Student: How does a nanobody grip a patch of beta sheet where greasy side chains lie among polar ones, given that burying a polar group without a partner costs energy? The target is the iron donor protein CyaY from Pseudomonadota.

Target sequence: MQFSVLCEQFLENLAQELEIKDKQSNLEIEYSDGVLNITIVETGKMYVINRNSGNQKIWFSSPFSGTDYFAFNQQQKQWLSAKDIELSSKLTAELKNYLT

Starting nanobody: EVQLVESGGGLVQPGGSLTLSCAASGFTSSIELMAWYRQAPGKKRELVAGVFDDGNAFYMDSVKGRFTISRDNAKNSVYLQMNSLRAEDTAVYYCAAAGSDGSRGFYWGQGTLVTVSS

Structure prediction before any mutation:
Amino acid sequence: MQFSVLCEQFLENLAQELEIKDKQSNLEIEYSDGVLNITIVETGKMYVINRNSGNQKIWFSSPFSGTDYFAFNQQQKQWLSAKDIELSSKLTAELKNYLT
Amino acid sequence: EVQLVESGGGLVQPGGSLTLSCAASGFTSSIELMAWYRQAPGKKRELVAGVFDDGNAFYMDSVKGRFTISRDNAKNSVYLQMNSLRAEDTAVYYCAAAGSDGSRGFYWGQGTLVTVSS
């Protein structure tokens, strides 16, 4: 499966999962054309999670932890950083207080 | 202190062109992504285009073929060439930049107004 398809499926699903978990509408979530923007309504701080076709990775920008790249691991079927951190888990952990 | 300063906004007729510029200063590490967002009256801020430090660029569908983003890494500057402008391109355009300089994510400029009107 090509990078663009894997990335699209992952980012679109992640957006949908966050919308379901954000029961109190603490987040503004918008996905379009390989870019997932997540804005914390209370503070205006923004995540940008973006397809980078140049290196076939997902670029991750957090207002709390800074930037990182995530690559798809075929064996684990997960998007992992160079330190083996899974993207969805990292994002959910950082947003925990807003997803309650 | 990180600062982003936009310029180049103005009034232009439909079908016209403008070039937006943004200069970034105060970053202590490389700027990984520079981007333009825009906000029209009554609408939320939306991504227009972005470019990574390796030159890889991306665009929202409505501006593809009309807008070109570029950056000059030596000057920490990003440019948006806007051609074939339409009334719906009227908005305040915001420069944004992100680097690995801590816990802030994107830094934002103050915005520059683009008005497309006869």

Tutor: Everything we say about binding, structures and outcomes alike, is computed rather than measured. Numbering runs sequentially along each chain, with no antibody scheme. At the start, binder Glu32, Leu33, Phe52, Ala98 and Phe106 surround target Trp59, while the binder's framework covers target Val35 and Met46. Each trial is compared with the best design so far, the baseline.

Student: The first trial makes D54N and N56E in CDR2. Binder Asp54 only grazes target Asn52, while binder Asn56 hydrogen-bonds to it. What happens?

Tutor: Predicted binding is improved, and both edits enter the baseline. Binder Asn54 takes over the bond to target Asn52. The new Glu56 lies against target Asn52 and Ser53, hydrogen-bonding to Ser53 and the backbone of Ser53 and Gly54. The wider polar network probably helps, though this trial cannot divide the credit.

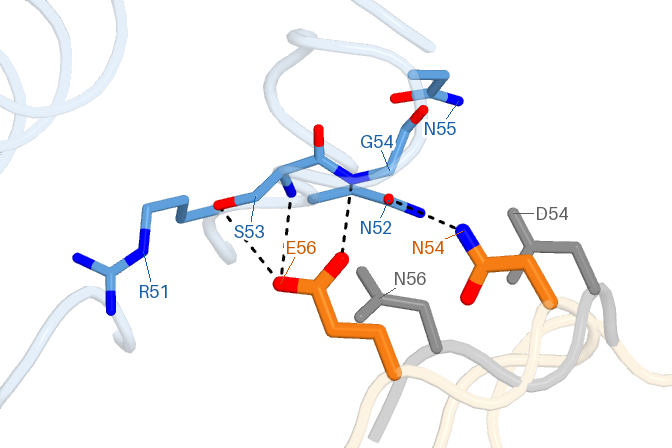
N56E and D54N beside target Arg51 through Asn55, with old side chains gray, new ones orange and target residues blue. Throughout, dashed lines are the polar contacts of just the one model drawn; the text counts only contacts that most of the models share.

Student: Binder Phe52 rests on target Asn50, Asn52 and Trp59. What does F52R do?

Tutor: It scores far below the baseline, and no reliable binding pose emerges. A flexible, charged side chain is probably a poor substitute for a flat ring covering the tryptophan and nearby amides.

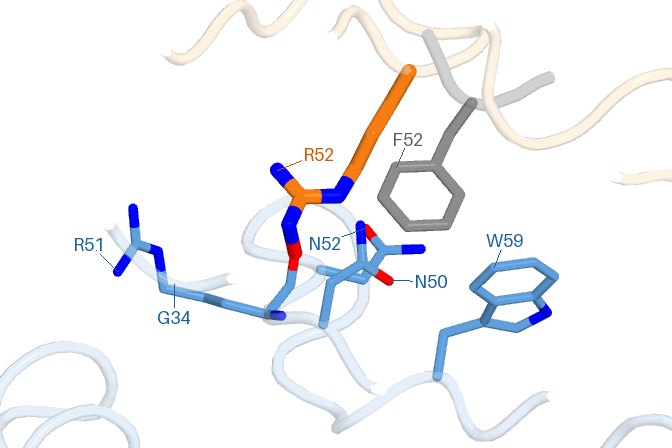
F52R with target Gly34, Asn50, Arg51, Asn52 and Trp59.

Student: And F58I with S100H? Binder Phe58 covers target Val35 and Asn50, and binder Ser100, in CDR3, just brushes target Thr67.

Tutor: Predicted binding is greatly reduced. The binder has no dependable placement, so there are no new contacts to read. Losing the broad ring over target Val35 is a plausible cause, but the histidine could also contribute.

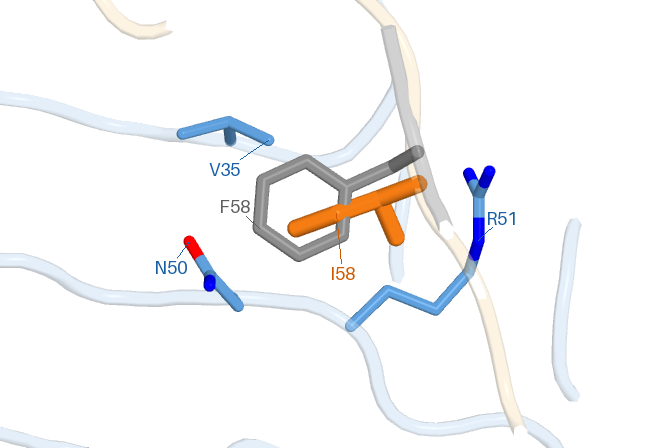
F58I with target Val35, Asn50 and Arg51.

Student: Next come L33R in CDR1 and S103P in CDR3. Binder Leu33 leans on target Trp59, and binder Ser103 hardly reaches target Pro63.

Tutor: The pair is expected to enhance affinity, and both are carried forward. Binder Arg33 still lies on target Trp59 and also touches and hydrogen-bonds to target Asn50. Binder Pro103 settles against target Ser65. Elsewhere, binder Phe52 gains contact with target Arg51, and binder Glu46 nears the like charge of target Glu30. Arginine may suit this mixed patch with its greasy stem and polar tip, while proline may stiffen the loop.

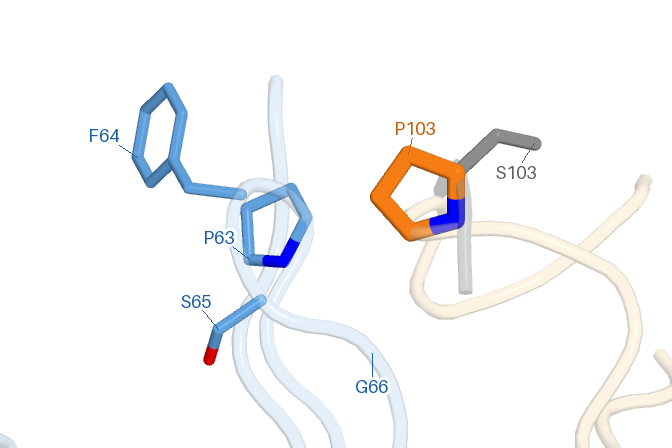
S103P with target Pro63, Phe64, Ser65 and Gly66.

Student: E56N restores the original residue where binder Glu56 bonds to target Ser53 and Gly54. How does it fare?

Tutor: It scores far below the baseline, with no trustworthy pose. This isolates the glutamate as important in the present design. Asparagine is shorter and neutral, so reach, charge or both may be missing.

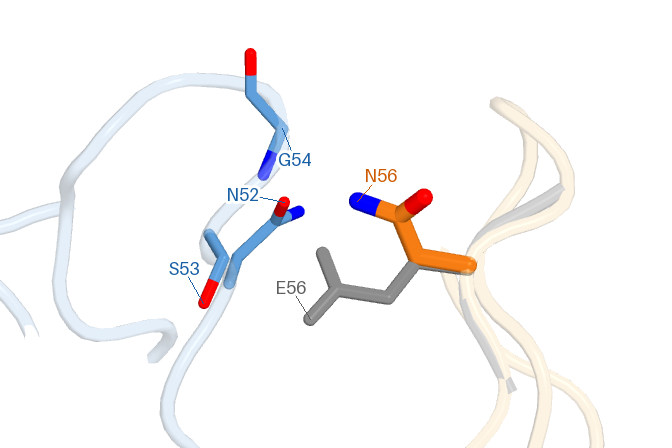
E56N, with the variant laid onto the earlier design's pose, beside target Asn52, Ser53 and Gly54.

Student: What about E56H, facing that same target loop?

Tutor: Predicted binding is sharply reduced. Binder His56 touches target Asn52 and Ser53 without the hydrogen bonds, and binder Phe52 loses target Arg51. Filling the space seems insufficient; a carboxylate probably suits the loop's hydroxyl and backbone NH groups better.

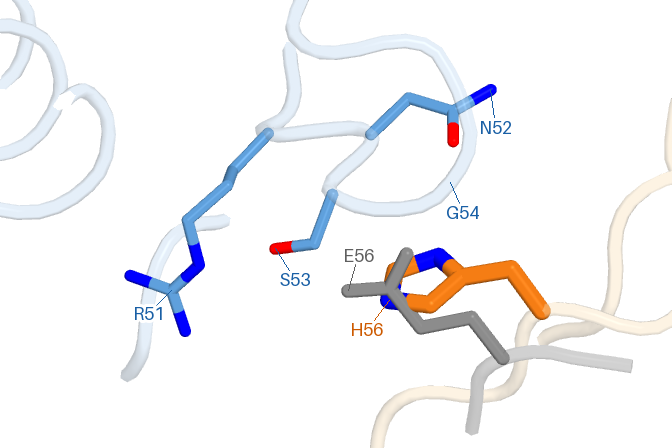
E56H with target Arg51, Asn52, Ser53 and Gly54.

Student: Suppose R33M and E56Q come together. Binder Arg33 contacts target Asn50 and Trp59, and binder Glu56 holds target Ser53 and Gly54.

Tutor: They are expected to reduce affinity. Binder Met33 keeps target Trp59 but loses Asn50, while binder Gln56 only skims the target loop. Since glutamine is about as long as glutamate, charge may matter there, but either edit could account for the drop.

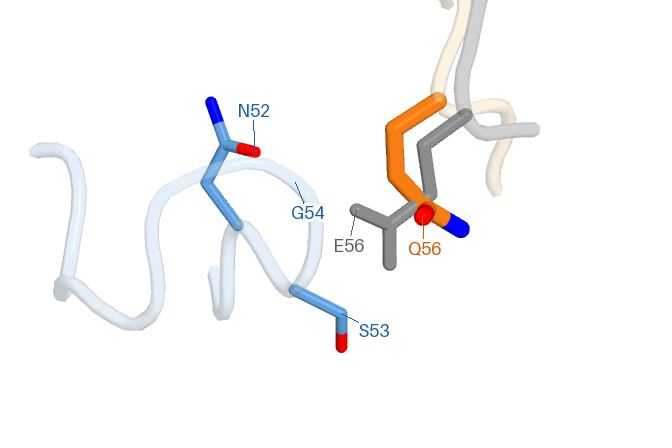
E56Q with target Asn52, Ser53 and Gly54.

Student: Binder Arg104, in CDR3, makes only glancing contact with target Ser62 and Pro63. What follows from R104P?

Tutor: The variant scores far below the baseline and cannot be placed with confidence. Those faint contacts don't explain so large a loss. A second proline directly after binder Pro103 may force the loop into an unsuitable shape.

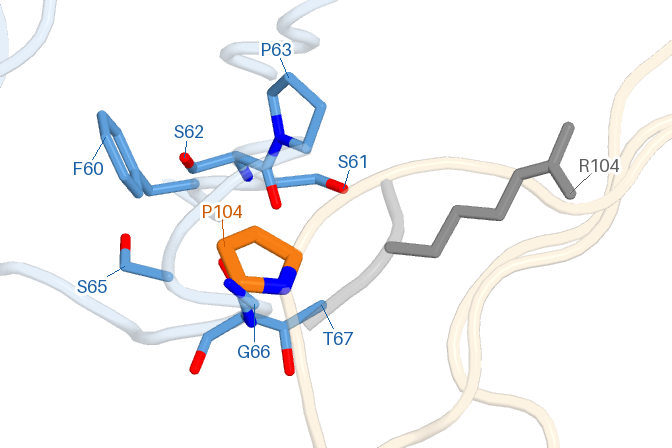
R104P, with the variant laid onto the earlier design's pose, beside target Phe60 through Pro63 and Ser65 through Thr67.

Student: And G99L, where binder Gly99 in CDR3 scarcely meets target Thr67?

Tutor: Predicted binding is reduced. The leucine makes no firmer contact, binder Glu32 loses its hydrogen bond to target Thr67, and binder Phe52 parts from target Arg51. Glycine's small size or backbone freedom may help its neighbours sit properly.

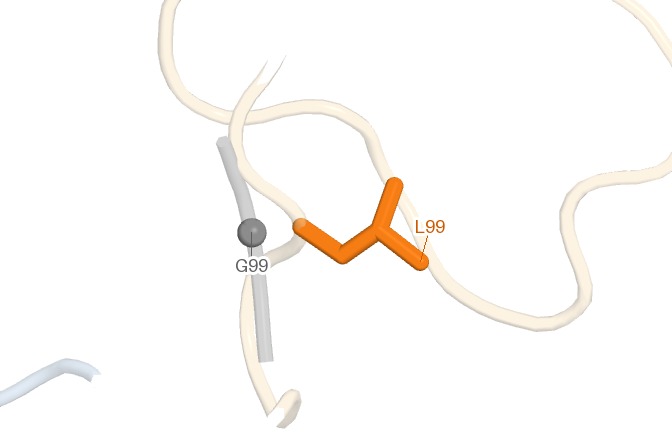
G99L, with no target residue close enough to be drawn.

Student: Now take E32A with P103S. Binder Glu32, in CDR1, lies on target Trp59 and hydrogen-bonds to it and to Thr67. Binder Pro103 sits against target Ser65.

Tutor: This scores below the baseline. Binder Ala32 only grazes target Trp59, and binder Ser103 only grazes target Gly66. Both positions give up contacts, so both may share the blame.

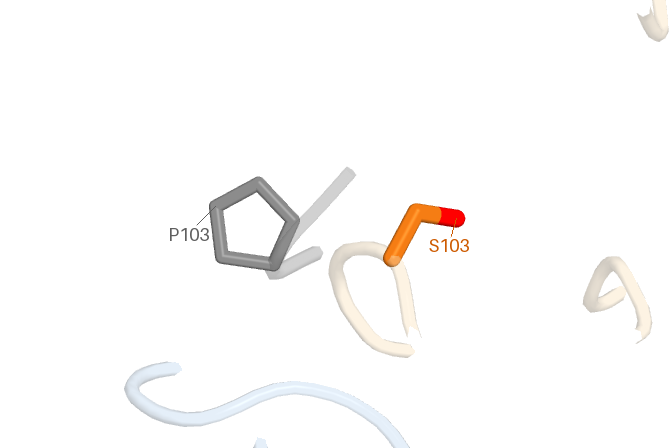
P103S, with the old binder laid onto the new pose and no target residue close enough to be drawn.

Student: What does P103S do alone, replacing the ring that meets target Ser65?

Tutor: Predicted binding is greatly reduced. Binder Ser103 now makes a backbone hydrogen bond with target Lys45, a different neighbour, which suggests that proline holds CDR3 in position. The contacts don't explain why the loss is larger than when E32A accompanies it.

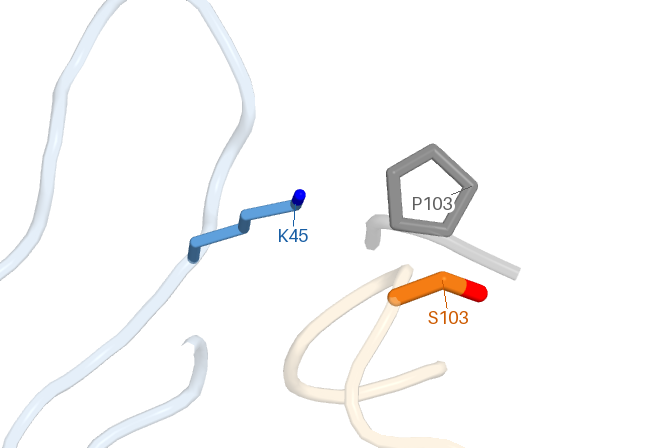
P103S, with the old binder laid onto the new pose, beside target Lys45.

Student: E32F puts an aromatic ring where binder Glu32 bonds to target Trp59 and Thr67. What is the result?

Tutor: It is expected to reduce affinity severely, and no convincing pose remains. Phenylalanine cannot accept those hydrogen bonds from the indole and the threonine as a carboxylate does, and its bulk may add to the problem.

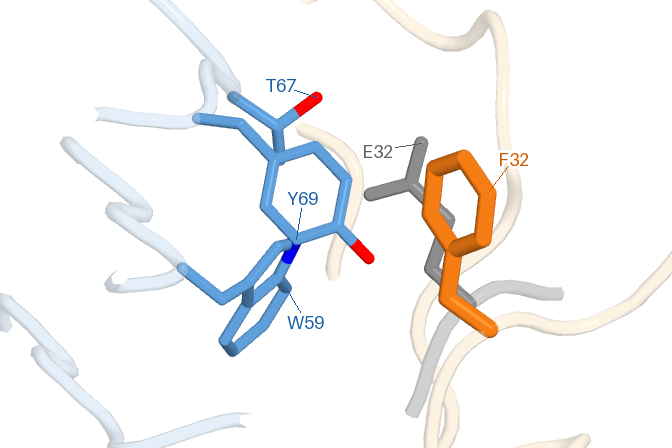
E32F with target Trp59, Thr67 and Tyr69.

Student: Binder Phe106, in CDR3, presses on target Val48 and Trp59. How about F106I?

Tutor: It scores above the baseline and replaces it. Binder Ile106 keeps only target Val48, but binder Arg104 now lies against target Phe64 and hydrogen-bonds to its backbone. The smaller side chain may let CDR3 settle closer. There are trades: binder Glu56 loses its bond to the backbone of target Ser53, and binder Phe52 loses target Arg51. Binder Glu46 also leaves target Glu30, while binder Asp61 approaches the like charge of target Asp33.

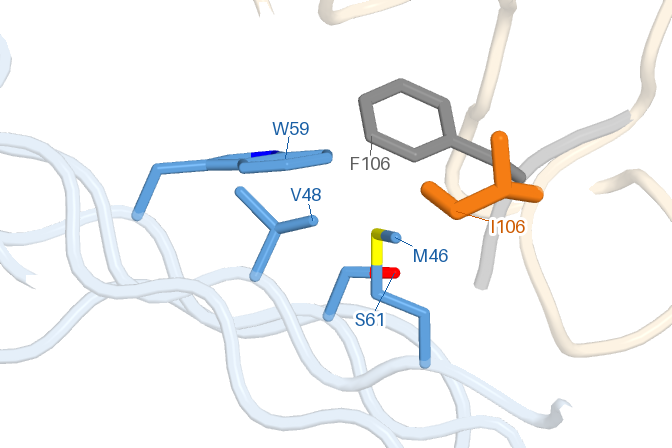
F106I with target Met46, Val48, Trp59 and Ser61.

Student: What of S100Y with G105M, both in CDR3? Binder Ser100 brushes target Thr67, and binder Gly105 brushes target Ser62 and Pro63.

Tutor: Predicted binding is much reduced. Neither new side chain finds a lasting partner. Binder Glu32 trades its bond to target Thr67 for one to Tyr69, and binder Arg104 loses its bond to target Phe64. Added bulk at either position may displace the loop.

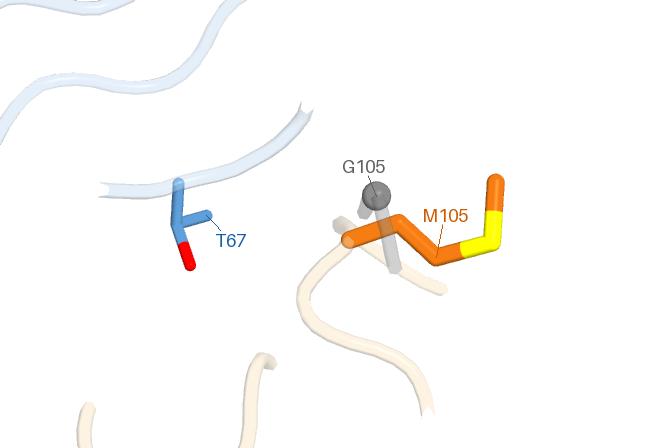
G105M, with the old binder laid onto the new pose, beside target Thr67.

Student: Binder Arg33 bonds to target Asn50 and rests on Trp59. What does R33I give?

Tutor: A design that scores far below the baseline, with no reliable pose. This single edit supports a role for the arginine. Isoleucine has no polar tip for target Asn50, and branching near the backbone may also fit badly.

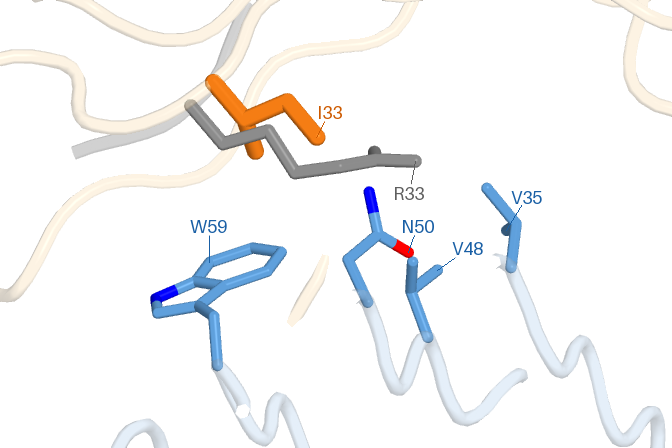
R33I with target Val35, Val48, Asn50 and Trp59.

Student: Then N54D with G105E? Binder Asn54 hydrogen-bonds to target Asn52, while binder Gly105 lies at the fringe of target Ser62 and Pro63.

Tutor: Together they are expected to reduce affinity greatly. The pose shifts, neither acid holds a steady contact, and binder Arg104 lets go of target Phe64. The edits aren't separated, but both trials replacing binder Gly105 break that backbone bond, hinting that the loop needs glycine there.

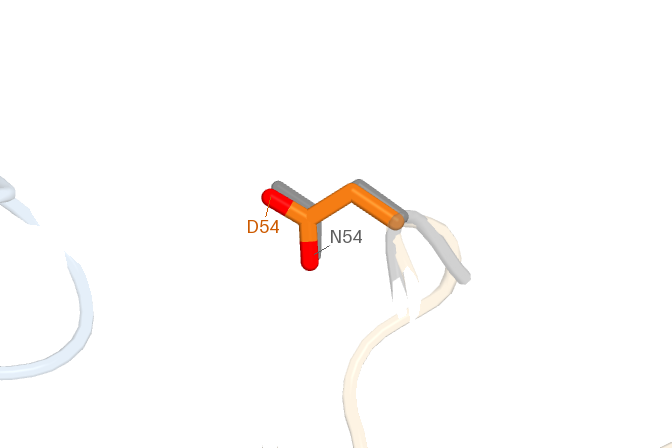
N54D, with the old binder laid onto the new pose and no target residue close enough to be drawn.

Student: How does R33Y compare, with tyrosine replacing the binder arginine that spans target Asn50 and Trp59?

Tutor: Predicted binding is reduced. Binder Tyr33 contacts target Val48 and Trp59 but makes no bond to Asn50. Binder Glu56 regains hydrogen bonds to target Ser53, and binder Lys44 meets target Glu28. These gains apparently fail to make up for arginine's bond or charge.

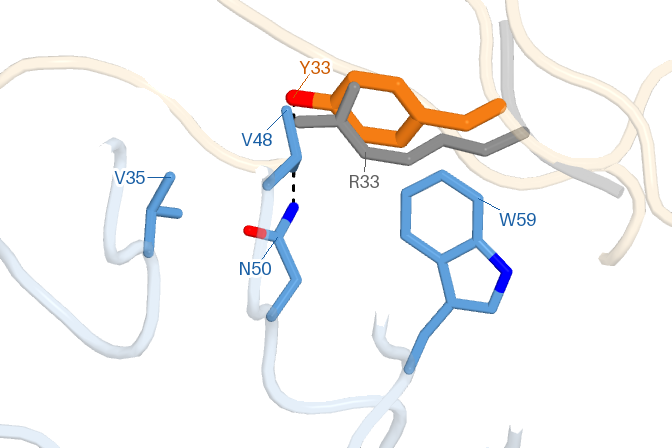
R33Y with target Val35, Val48, Asn50 and Trp59.

Student: And E32V with R33L? Both old binder residues touch target Trp59, with the glutamate bonding to target Trp59 and Thr67, and the arginine to target Asn50.

Tutor: The pair scores far below the baseline. Binder Val32 and Leu33 still touch target Trp59, but those hydrogen bonds vanish, although binder Glu56 again bonds to target Ser53. Greasy contact alone seems too little for CDR1 on this surface.

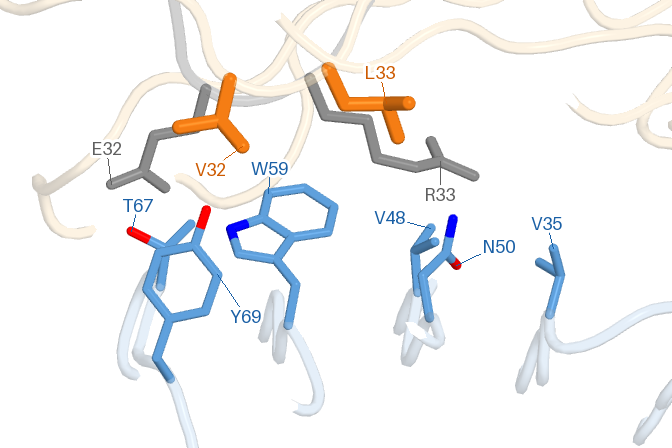
R33L and E32V with target Val35, Val48, Asn50, Trp59, Thr67 and Tyr69.

Student: Which design comes out best overall?

Tutor: The one carrying L33R, D54N, N56E, S103P and F106I. Its predicted binding is greatly improved over the start, and its interface is modelled with confidence.

Final sequence: EVQLVESGGGLVQPGGSLTLSCAASGFTSSIERMAWYRQAPGKKRELVAGVFDNGEAFYMDSVKGRFTISRDNAKNSVYLQMNSLRAEDTAVYYCAAAGSDGPRGIYWGQGTLVTVSS

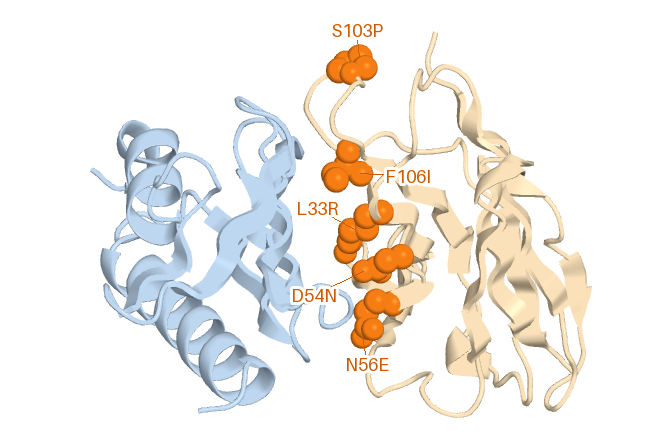
The whole final complex, with the target pale blue, the binder pale orange and side chains that differ from the start as orange spheres.

Student: So what does this target want from a binder?

Tutor: The predictions favor hydrophobic cover combined with polar partners. Around target Trp59, they favor a ring at binder position 52, a hydrogen-bond acceptor such as binder Glu32, and binder Arg33 reaching target Asn50. Binder Leu47 and Phe58 cover target Val35, and binder Tyr37 and Trp108 cover target Met46, though none of these is tested alone. Over target Val48, binder Ile106 is preferred to phenylalanine.

Beside target Asn52 and Ser53, the favored binder pair is Asn54 and Glu56, with firmer evidence for the glutamate, even though its hydrogen bonds come and go between models. In CDR3, binder Pro103 and Arg104 appear to position the loop against target Phe64 through Gly66.

The predictions argue against trading the polar CDR1 contacts for purely greasy ones, putting arginine at binder position 52 or proline at 104, and enlarging binder Gly99 or, less certainly, Ser100 and Gly105. A loop residue with almost no target contact may still decide whether its neighbours can reach theirs.